# Substitutions in a minibinder against leukocyte cysteine proteinase inhibitor 1

The target was leukocyte cysteine proteinase inhibitor 1 from Archelosauria.

Target sequence: MMTGGLSDTKAATPEIQHIVNQVKPQFESKENRNCAMFVAIAYRTQVVAGTIYFIKVQVSDATYAHLKVFQSLPHENEGPSLVSFQTGKTRDDPLTYF

Starting binder sequence: SNAAKEWFDSLSKEGQREYGAQIFRAVNLRAESILRDGREGKGDIDDLIEEQEILIEVIESFKKMYSSNKEFVEDAEKYLKKFRSMLKELKKMQ

In silico complex, binder last:
Amino acid sequence: MMTGGLSDTKAATPEIQHIVNQVKPQFESKENRNCAMFVAIAYRTQVVAGTIYFIKVQVSDATYAHLKVFQSLPHENEGPSLVSFQTGKTRDDPLTYF
Amino acid sequence: SNAAKEWFDSLSKEGQREYGAQIFRAVNLRAESILRDGREGKGDIDDLIEEQEILIEVIESFKKMYSSNKEFVEDAEKYLKKFRSMLKELKKMQ
Repeated sequence: MMTGGLSDTKAATPEIQHIVNQVKPQFESKENRNCAMFVAIAYRTQVVAGTIYFIKVQVSDATYAHLKVFQSLPHENEGPSLVSFQTGKTRDDPLTYF
Repeated sequence: SNAAKEWFDSLSKEGQREYGAQIFRAVNLRAESILRDGREGKGDIDDLIEEQEILIEVIESFKKMYSSNKEFVEDAEKYLKKFRSMLKELKKMQ
């Protein structure tokens, strides 16, 4: 497995929210639910052949999910892909490697 | 980035309003949770202050990126004012 260091936790940006919006249908399909709220709060990155994003997303008033999202290198012209996720997270649950 | 801005600009005015409402509701709930922890003596106050400062930077970045929508900017400025007031309260707890 190729792994780089995991970045510090960073505040979400409009660009991170855009990644989150693109994988939202994948999350909703796997969770069999529609999310009225799906707002990126914070993220960490890991360099691979591309980038892995670990993103804390608010999915209800008090509940969060952590998403693992892969973005390939730009020349591959592929959108981000939802690799896995964890549900039932709180505001203060840290973003960890998974 | 251009992709995020292009996407937002492609939405109807109602779509932009709904998107903004989603963003601001989420960040506001997080800000209220941070302040509640501070008031209850939960967690490290310096960490809570840092969390609140990061939230303010998040809203500033969204305001800048989506400045084409004046309603979005006005709402962002309202929340920034609120969040800065909450930050002042947290700092009094140090």

All structures and outcomes described here were predicted by computation, not measured.

## Design 1: Ser61 to Leu

Changing the binder's Ser61 to Leu greatly reduced predicted binding relative to the starting design, which remained the current lead. Ser61, on helix 3, had only grazed the target's Ala12, Thr13 and Pro14, whereas leucine rested against Thr13. A closer contact need not be a better one, and this spot may have had little room for a larger side chain.

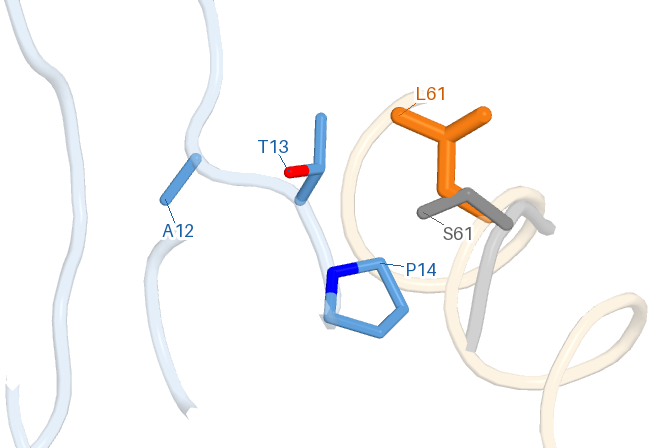
Ser61 to Leu, with the old side chain in gray, the new one in orange, and the target's Ala12, Thr13 and Pro14 in blue. Each close-up shows one of several predicted models, with close polar atoms joined by dashes; the discussion ignores those that don't recur across predictions.

## Design 2: Ala26 to Ile

The calculations indicated that Ala26 to Ile strongly disfavored complex formation, and it was dropped. The alanine, on helix 2, had nestled against the target's Met37 and Val39. With isoleucine, the binder could not be placed reliably on the target. Both side chains are hydrophobic, so the added bulk was the likelier problem.

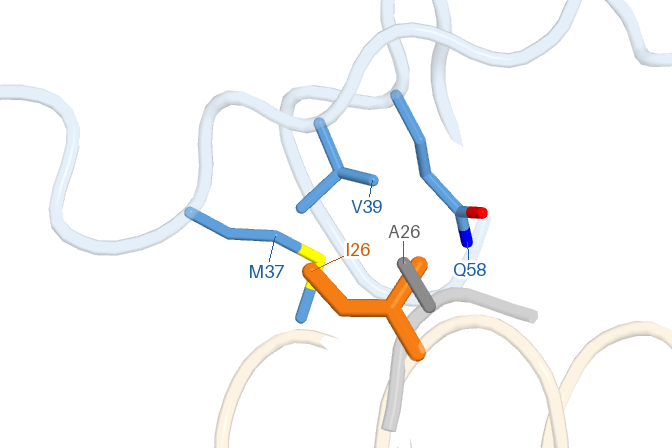
Ala26 to Ile, with the target's Met37, Val39 and Gln58.

## Design 3: Ala4 to Pro

The Ala4 to Pro variant's affinity was estimated to be close to that of the current lead, which was retained. On helix 1, proline kept alanine's contacts with the target's Pro14 and His18 and also reached Glu15. Meanwhile, the binder's Tyr66 lost touch with Pro14, so the gain and loss may have offset each other.

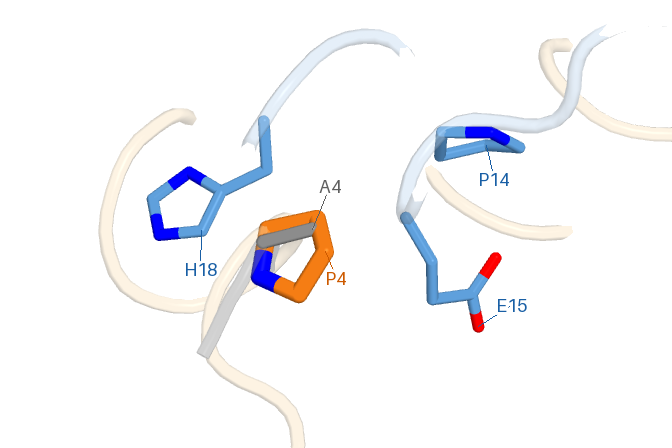
Ala4 to Pro, with the target's Pro14, Glu15 and His18.

## Design 4: Ala26 to Lys

Ala26 to Lys was flagged for a large predicted loss of affinity and was discarded. Alanine's fit against the target's Met37 and Val39 again gave way to a complex with no dependable arrangement. Lysine is charged and flexible, unlike isoleucine, so their shared outcome pointed toward size as the limit here.

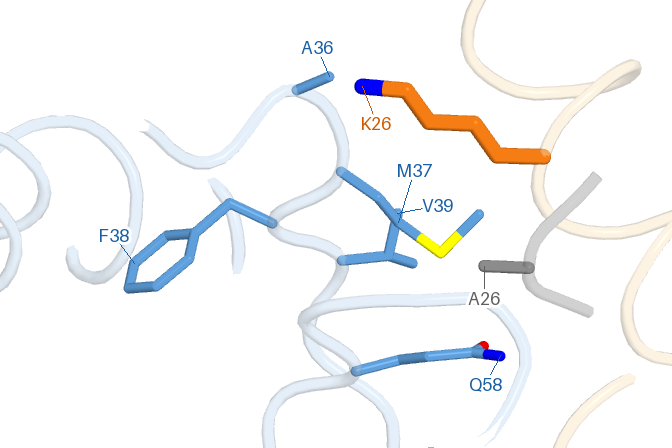
Ala26 to Lys, with target residues Ala36 through Val39 and Gln58.

## Design 5: Ser33 to Thr

Ser33 to Thr sharply weakened modelled binding and was not kept. Ser33, on helix 2, had hydrogen-bonded to the target's Arg91 through both backbone and side chain, but threonine hardly reached it. The binder's Glu51 also ended up near the like-charged Asp92 of the target. Threonine retains a hydroxyl, but its branch next to the backbone may have spoiled the bonding geometry.

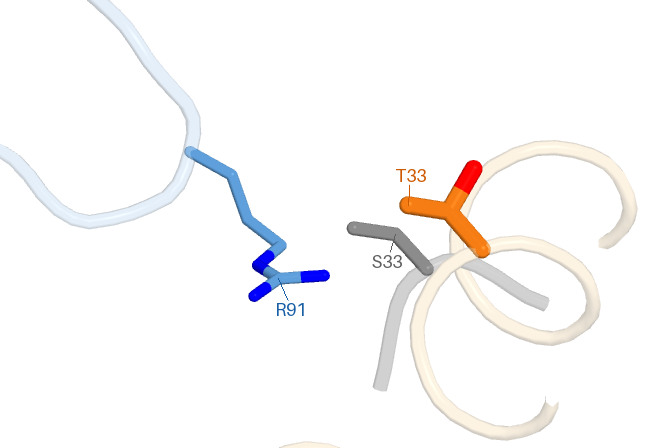
Ser33 to Thr, with the target's Arg91.

## Design 6: Gln22 to Met and Ile34 to Val

Together, Gln22 to Met and Ile34 to Val were calculated to favor complex formation, and this design became the current lead. Both helix 2 positions kept their target partners: Met37 and Val39 for residue 22, and Arg91 for residue 34. The binder's Arg30 gained contact with the target's Tyr64, though it also came near the positive charge of Arg91. Methionine plausibly suited its hydrophobic neighbors better than polar glutamine had, but neither substitution was tested alone, so neither can take the credit.

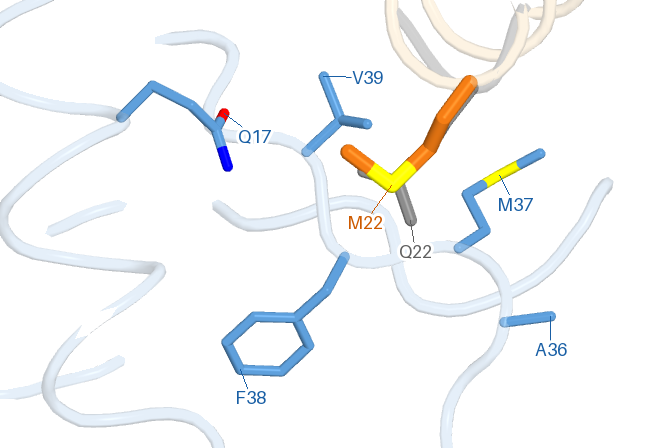
Gln22 to Met, with the target's Gln17 and Ala36 through Val39.

## Design 7: Phe62 to His

With Phe62 to His, estimated affinity was higher than that of the current lead, and the substitution was carried forward. On helix 3, phenylalanine had lain against the target's Thr13, Pro14 and Gln17, while histidine kept only Pro14.

Hydrogen bonds appeared elsewhere, linking the binder's Tyr19 to the target's Asn21, the binder's Ala26 backbone to the target's Gln58, and the binder's Arg30 to the target's Arg91 backbone. The smaller, more polar ring may have let helix 2 settle more favorably, an example of how a substitution can act away from its own site.

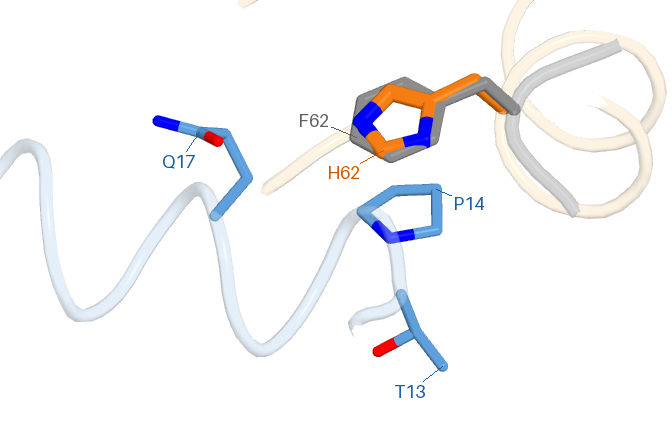
Phe62 to His, with the target's Thr13, Pro14 and Gln17.

## Design 8: Asp37 to His

The prediction for Asp37 to His signaled a loss of affinity, so aspartate stayed. Asp37, on helix 2, had formed a salt bridge with the target's Arg91. Histidine still touched and hydrogen-bonded to that arginine, but, being mostly neutral, probably could not replace the charge attraction. The backbone hydrogen bond from the binder's Ser33 to Arg91 was lost too.

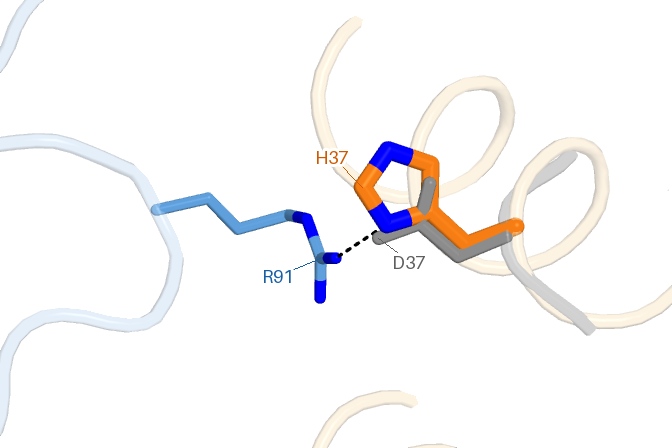
Asp37 to His, with the target's Arg91.

## Design 9: Glu74 to Lys

Glu74 to Lys did essentially nothing to predicted binding and was not adopted. Neither side chain made lasting contact with the target from this helix 4 position. The hydrogen bond between the binder's Tyr19 and the target's Asn21 disappeared without evident cost, suggesting that it counted for little.

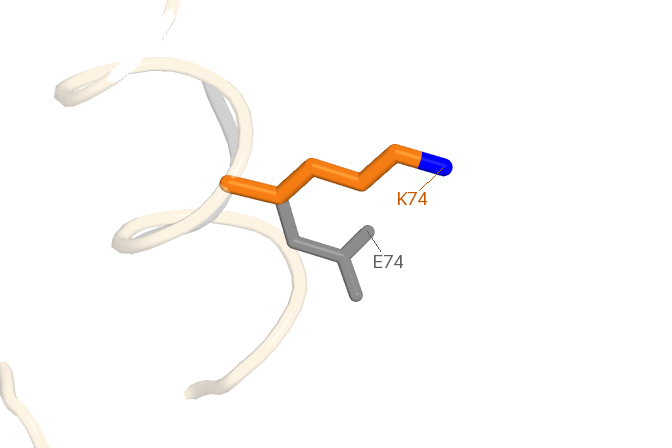
Glu74 to Lys, with no target residue near enough to be drawn.

## Design 10: Ala4 to Gly and Ala26 to Ser

In the calculations, pairing Ala4 to Gly with Ala26 to Ser disfavored complex formation, and neither was kept. Glycine traded alanine's packing against the target's Pro14 and His18 for a backbone hydrogen bond to Glu15. Serine still touched the target's Met37 and Val39, but a side-chain hydrogen bond to Gln58 replaced alanine's packing and backbone bond there.

The binder's Tyr19 and Leu55 also lost their respective contacts with the target's Asn21 and Ile41. Glycine may have loosened helix 1, or serine may have been too polar for its surroundings; this design could not separate the two.

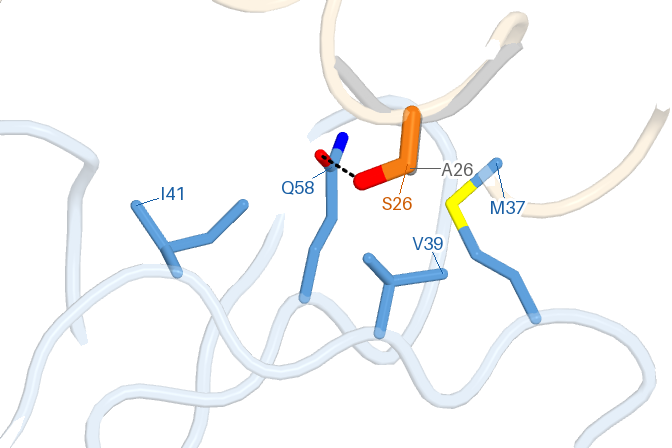
Ala26 to Ser, with the target's Met37, Val39, Ile41 and Gln58.

## Design 11: Tyr19 to Phe and Tyr66 to Arg

The variant combining Tyr19 to Phe and Tyr66 to Arg had an estimated affinity near that of the current lead, which stood. Lacking the hydroxyl, Phe19 on helix 2 gave up the bond to the target's Asn21 and leaned on Gln17. On helix 3, Tyr66 had rested on the target's Pro14, whereas arginine only brushed Pro14 and Gln17. The binder's His62 also gained contact with Gln17, so opposing effects may have cancelled.

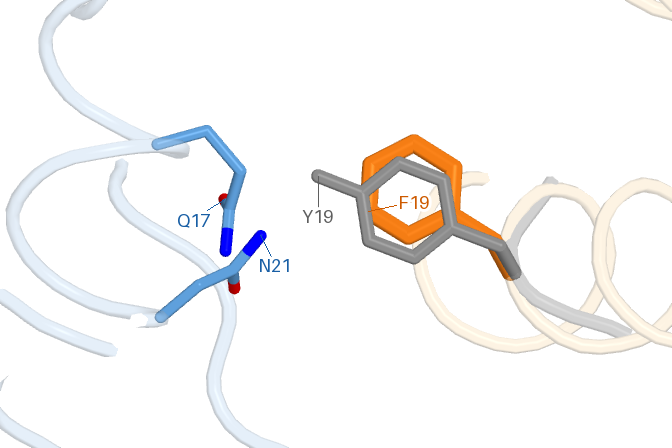
Tyr19 to Phe, with the target's Gln17 and Asn21.

## Design 12: Ala26 to Leu

Ala26 to Leu drew a flag for a steep fall in predicted affinity and was rejected. Leucine still touched the target's Met37, Val39 and Gln58, but the backbone hydrogen bond to Gln58 was gone. So were the bonds from the binder's Tyr19 and Arg30 to the target's Asn21 and Arg91, respectively. Leucine probably propped helix 2 away from the surface, consistent with the size limit suggested by isoleucine and lysine.

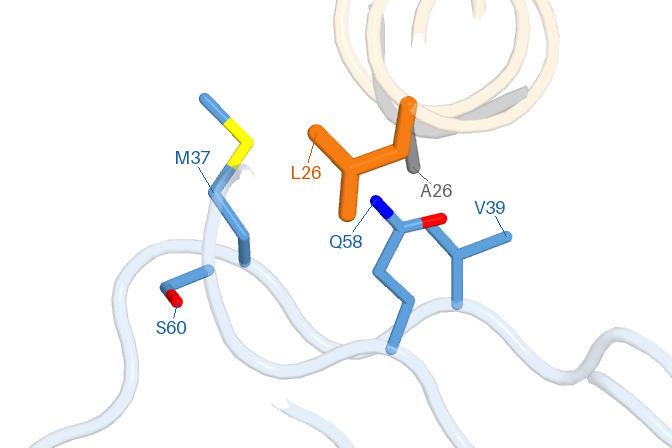
Ala26 to Leu, with the target's Met37, Val39, Gln58 and Ser60.

## Design 13: Val58 to Ile

Val58 to Ile left modelled binding essentially unchanged, and valine was retained. On helix 3, valine had contacted the target's Ala11 and Ala12, while isoleucine contacted Ala12 and Ile41. The binder's Leu55 lost its own contact with Ile41, so the extra carbon seemed to redistribute packing without improving it.

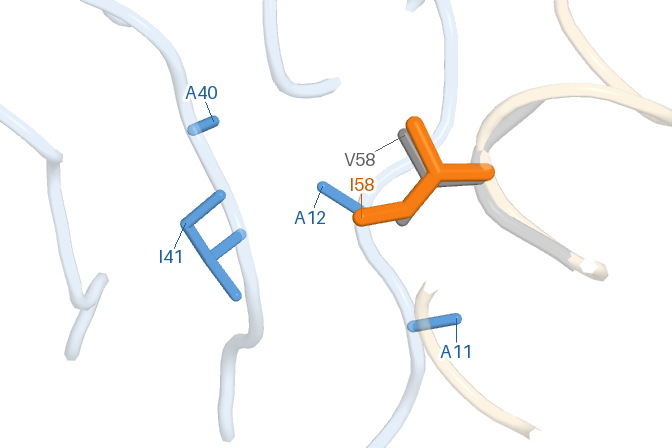
Val58 to Ile, with the target's Ala11, Ala12, Ala40 and Ile41.

## Design 14: Arg25 to Glu and His62 to Val

Arg25 to Glu with His62 to Val was computed to disfavor complex formation heavily, and both were dropped. Arg25, on helix 2, had lain against the target's Met37 and formed a salt bridge with its Asp61, while His62 had touched the target's Pro14. The variant gave no trustworthy binding arrangement from which to read new contacts. Glutamate would be expected to repel the target's Asp61, but the valine may also have contributed.

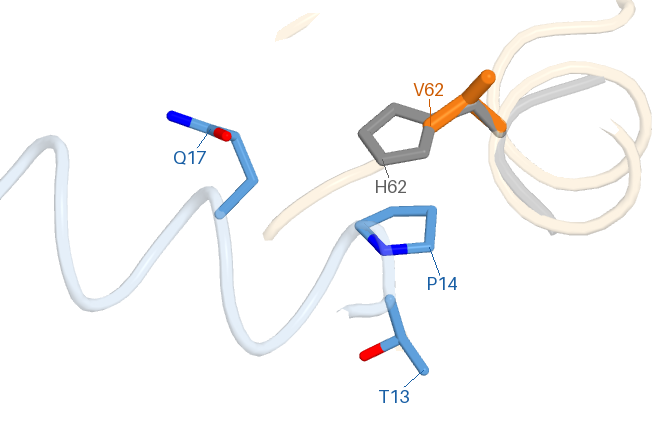
His62 to Val, with the variant laid onto the earlier design's pose beside the target's Thr13, Pro14 and Gln17.

## Design 15: Ser61 to Asp

Changing the binder's Ser61 to Asp gave an estimated affinity below that of the current lead, so serine stayed. Where serine had skimmed the target's Ala12, Thr13 and Pro14, aspartate sat against Pro14. The binder's Met22 gained contact with the target's Phe38, and its Tyr19 lost the bond to the target's Asn21. These contacts did not clearly explain the loss, but both leucine and aspartate fared worse than serine, suggesting a preference for a small residue.

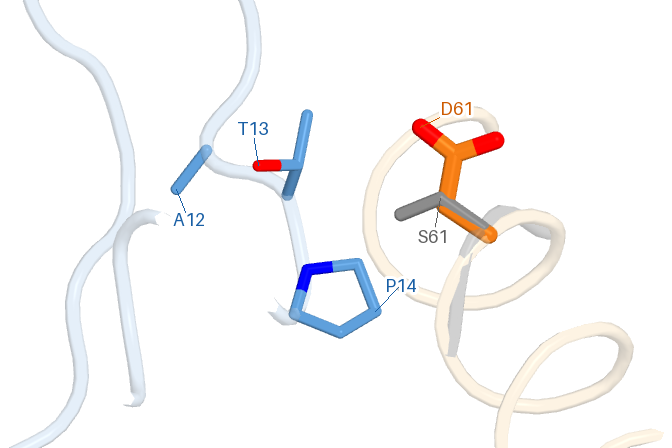
Ser61 to Asp, with the target's Ala12, Thr13 and Pro14.

## Design 16: Ser33 to Asp

Ser33 to Asp was flagged as making little difference to predicted affinity and was not carried forward. Aspartate kept the backbone hydrogen bond to the target's Arg91 and replaced serine's side-chain bond with packing and a salt bridge. Losses elsewhere may have offset that gain: the binder's Tyr19 and Ala26 no longer hydrogen-bonded to the target's Asn21 and Gln58, and its Leu55 left the target's Ile41.

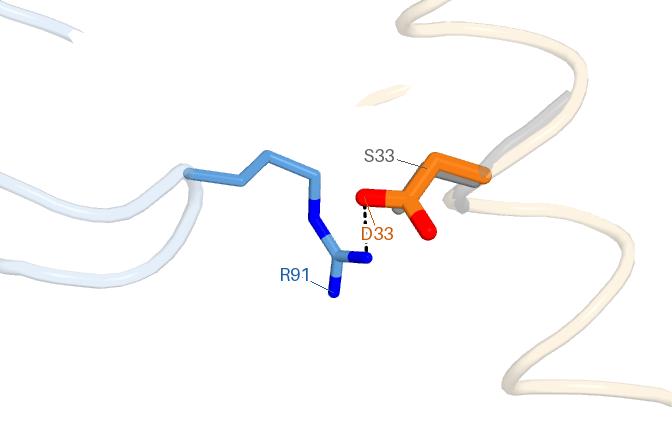
Ser33 to Asp, with the target's Arg91.

## Design 17: Arg30 to Ala

Arg30 to Ala improved predicted binding, and this design became the current lead. Arg30, on helix 2, had contacted the target's Ile41, Tyr64 and Arg91 and hydrogen-bonded to the Arg91 backbone, but it had also held its positive charge close to that of Arg91. Alanine made only glancing contact with the target's Gln58, Tyr64 and Arg91, and the binder's Val58 now reached Ile41. Relief from repulsion, and perhaps crowding, apparently outweighed the lost contacts.

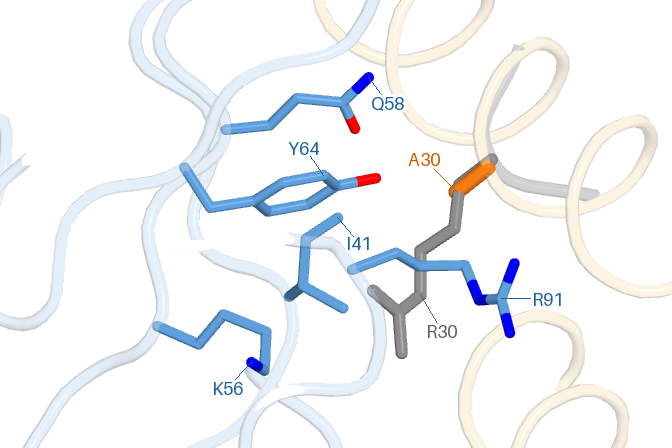
Arg30 to Ala, with the target's Ile41, Lys56, Gln58, Tyr64 and Arg91.

## Design 18: Val34 to Leu

The calculations indicated that Val34 to Leu was neutral toward complex formation, and valine was kept. Either side chain rested against the target's Arg91. The binder's Ile23 lost contact with the target's Gln17 and Val39, with no clear net cost.

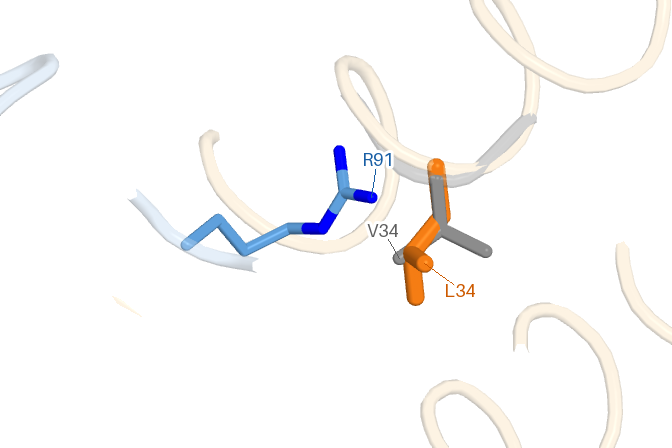
Val34 to Leu, with the target's Arg91.

## The resulting binder

Design 17 was the best overall, carrying Gln22 to Met, Arg30 to Ala, Ile34 to Val and Phe62 to His. Its predicted binding was far better than that of the starting design, and its interface was modelled with confidence.

Final binder sequence: SNAAKEWFDSLSKEGQREYGAMIFRAVNLAAESVLRDGREGKGDIDDLIEEQEILIEVIESHKKMYSSNKEFVEDAEKYLKKFRSMLKELKKMQ

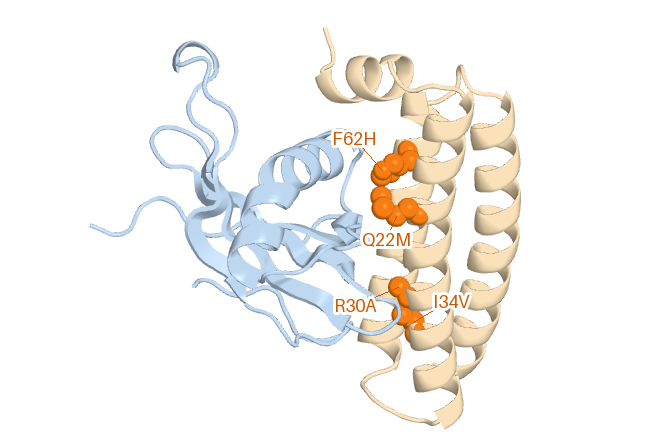
The whole final complex, with the target in pale blue, the binder in pale orange, and side chains that differ from the start as orange spheres.

## What this target wants from a binder

The predictions favored a close fit between binder helix 2 and the target's Met37, Val39 and Gln58. Alanine was preferred at binder position 26, flanked by hydrophobic Met22 and Ile23 and by Arg25, which paired with the target's Asp61. Around the target's Arg91, the favored binder offered negative charges from Asp37 and Glu51, serine or aspartate at 33, valine or leucine at 34, and a small neutral residue at 30.

On binder helix 3, the predictions favored valine or isoleucine at 58 near the target's Ala12 and Ile41, a small serine at 61, and histidine over phenylalanine at 62. The binder's His62, Met65 and Tyr66 joined Ala4 of helix 1 around the target's Pro14.

The predictions argued against bulk at binder positions 26 and 61, threonine at 33, a positive charge at 30 and loss of the negative charge at 37. Reversing the charge at 25 was also suspect, though never tested alone. Overall, they appeared to reward a close fit and compatible charges more than additional contacts.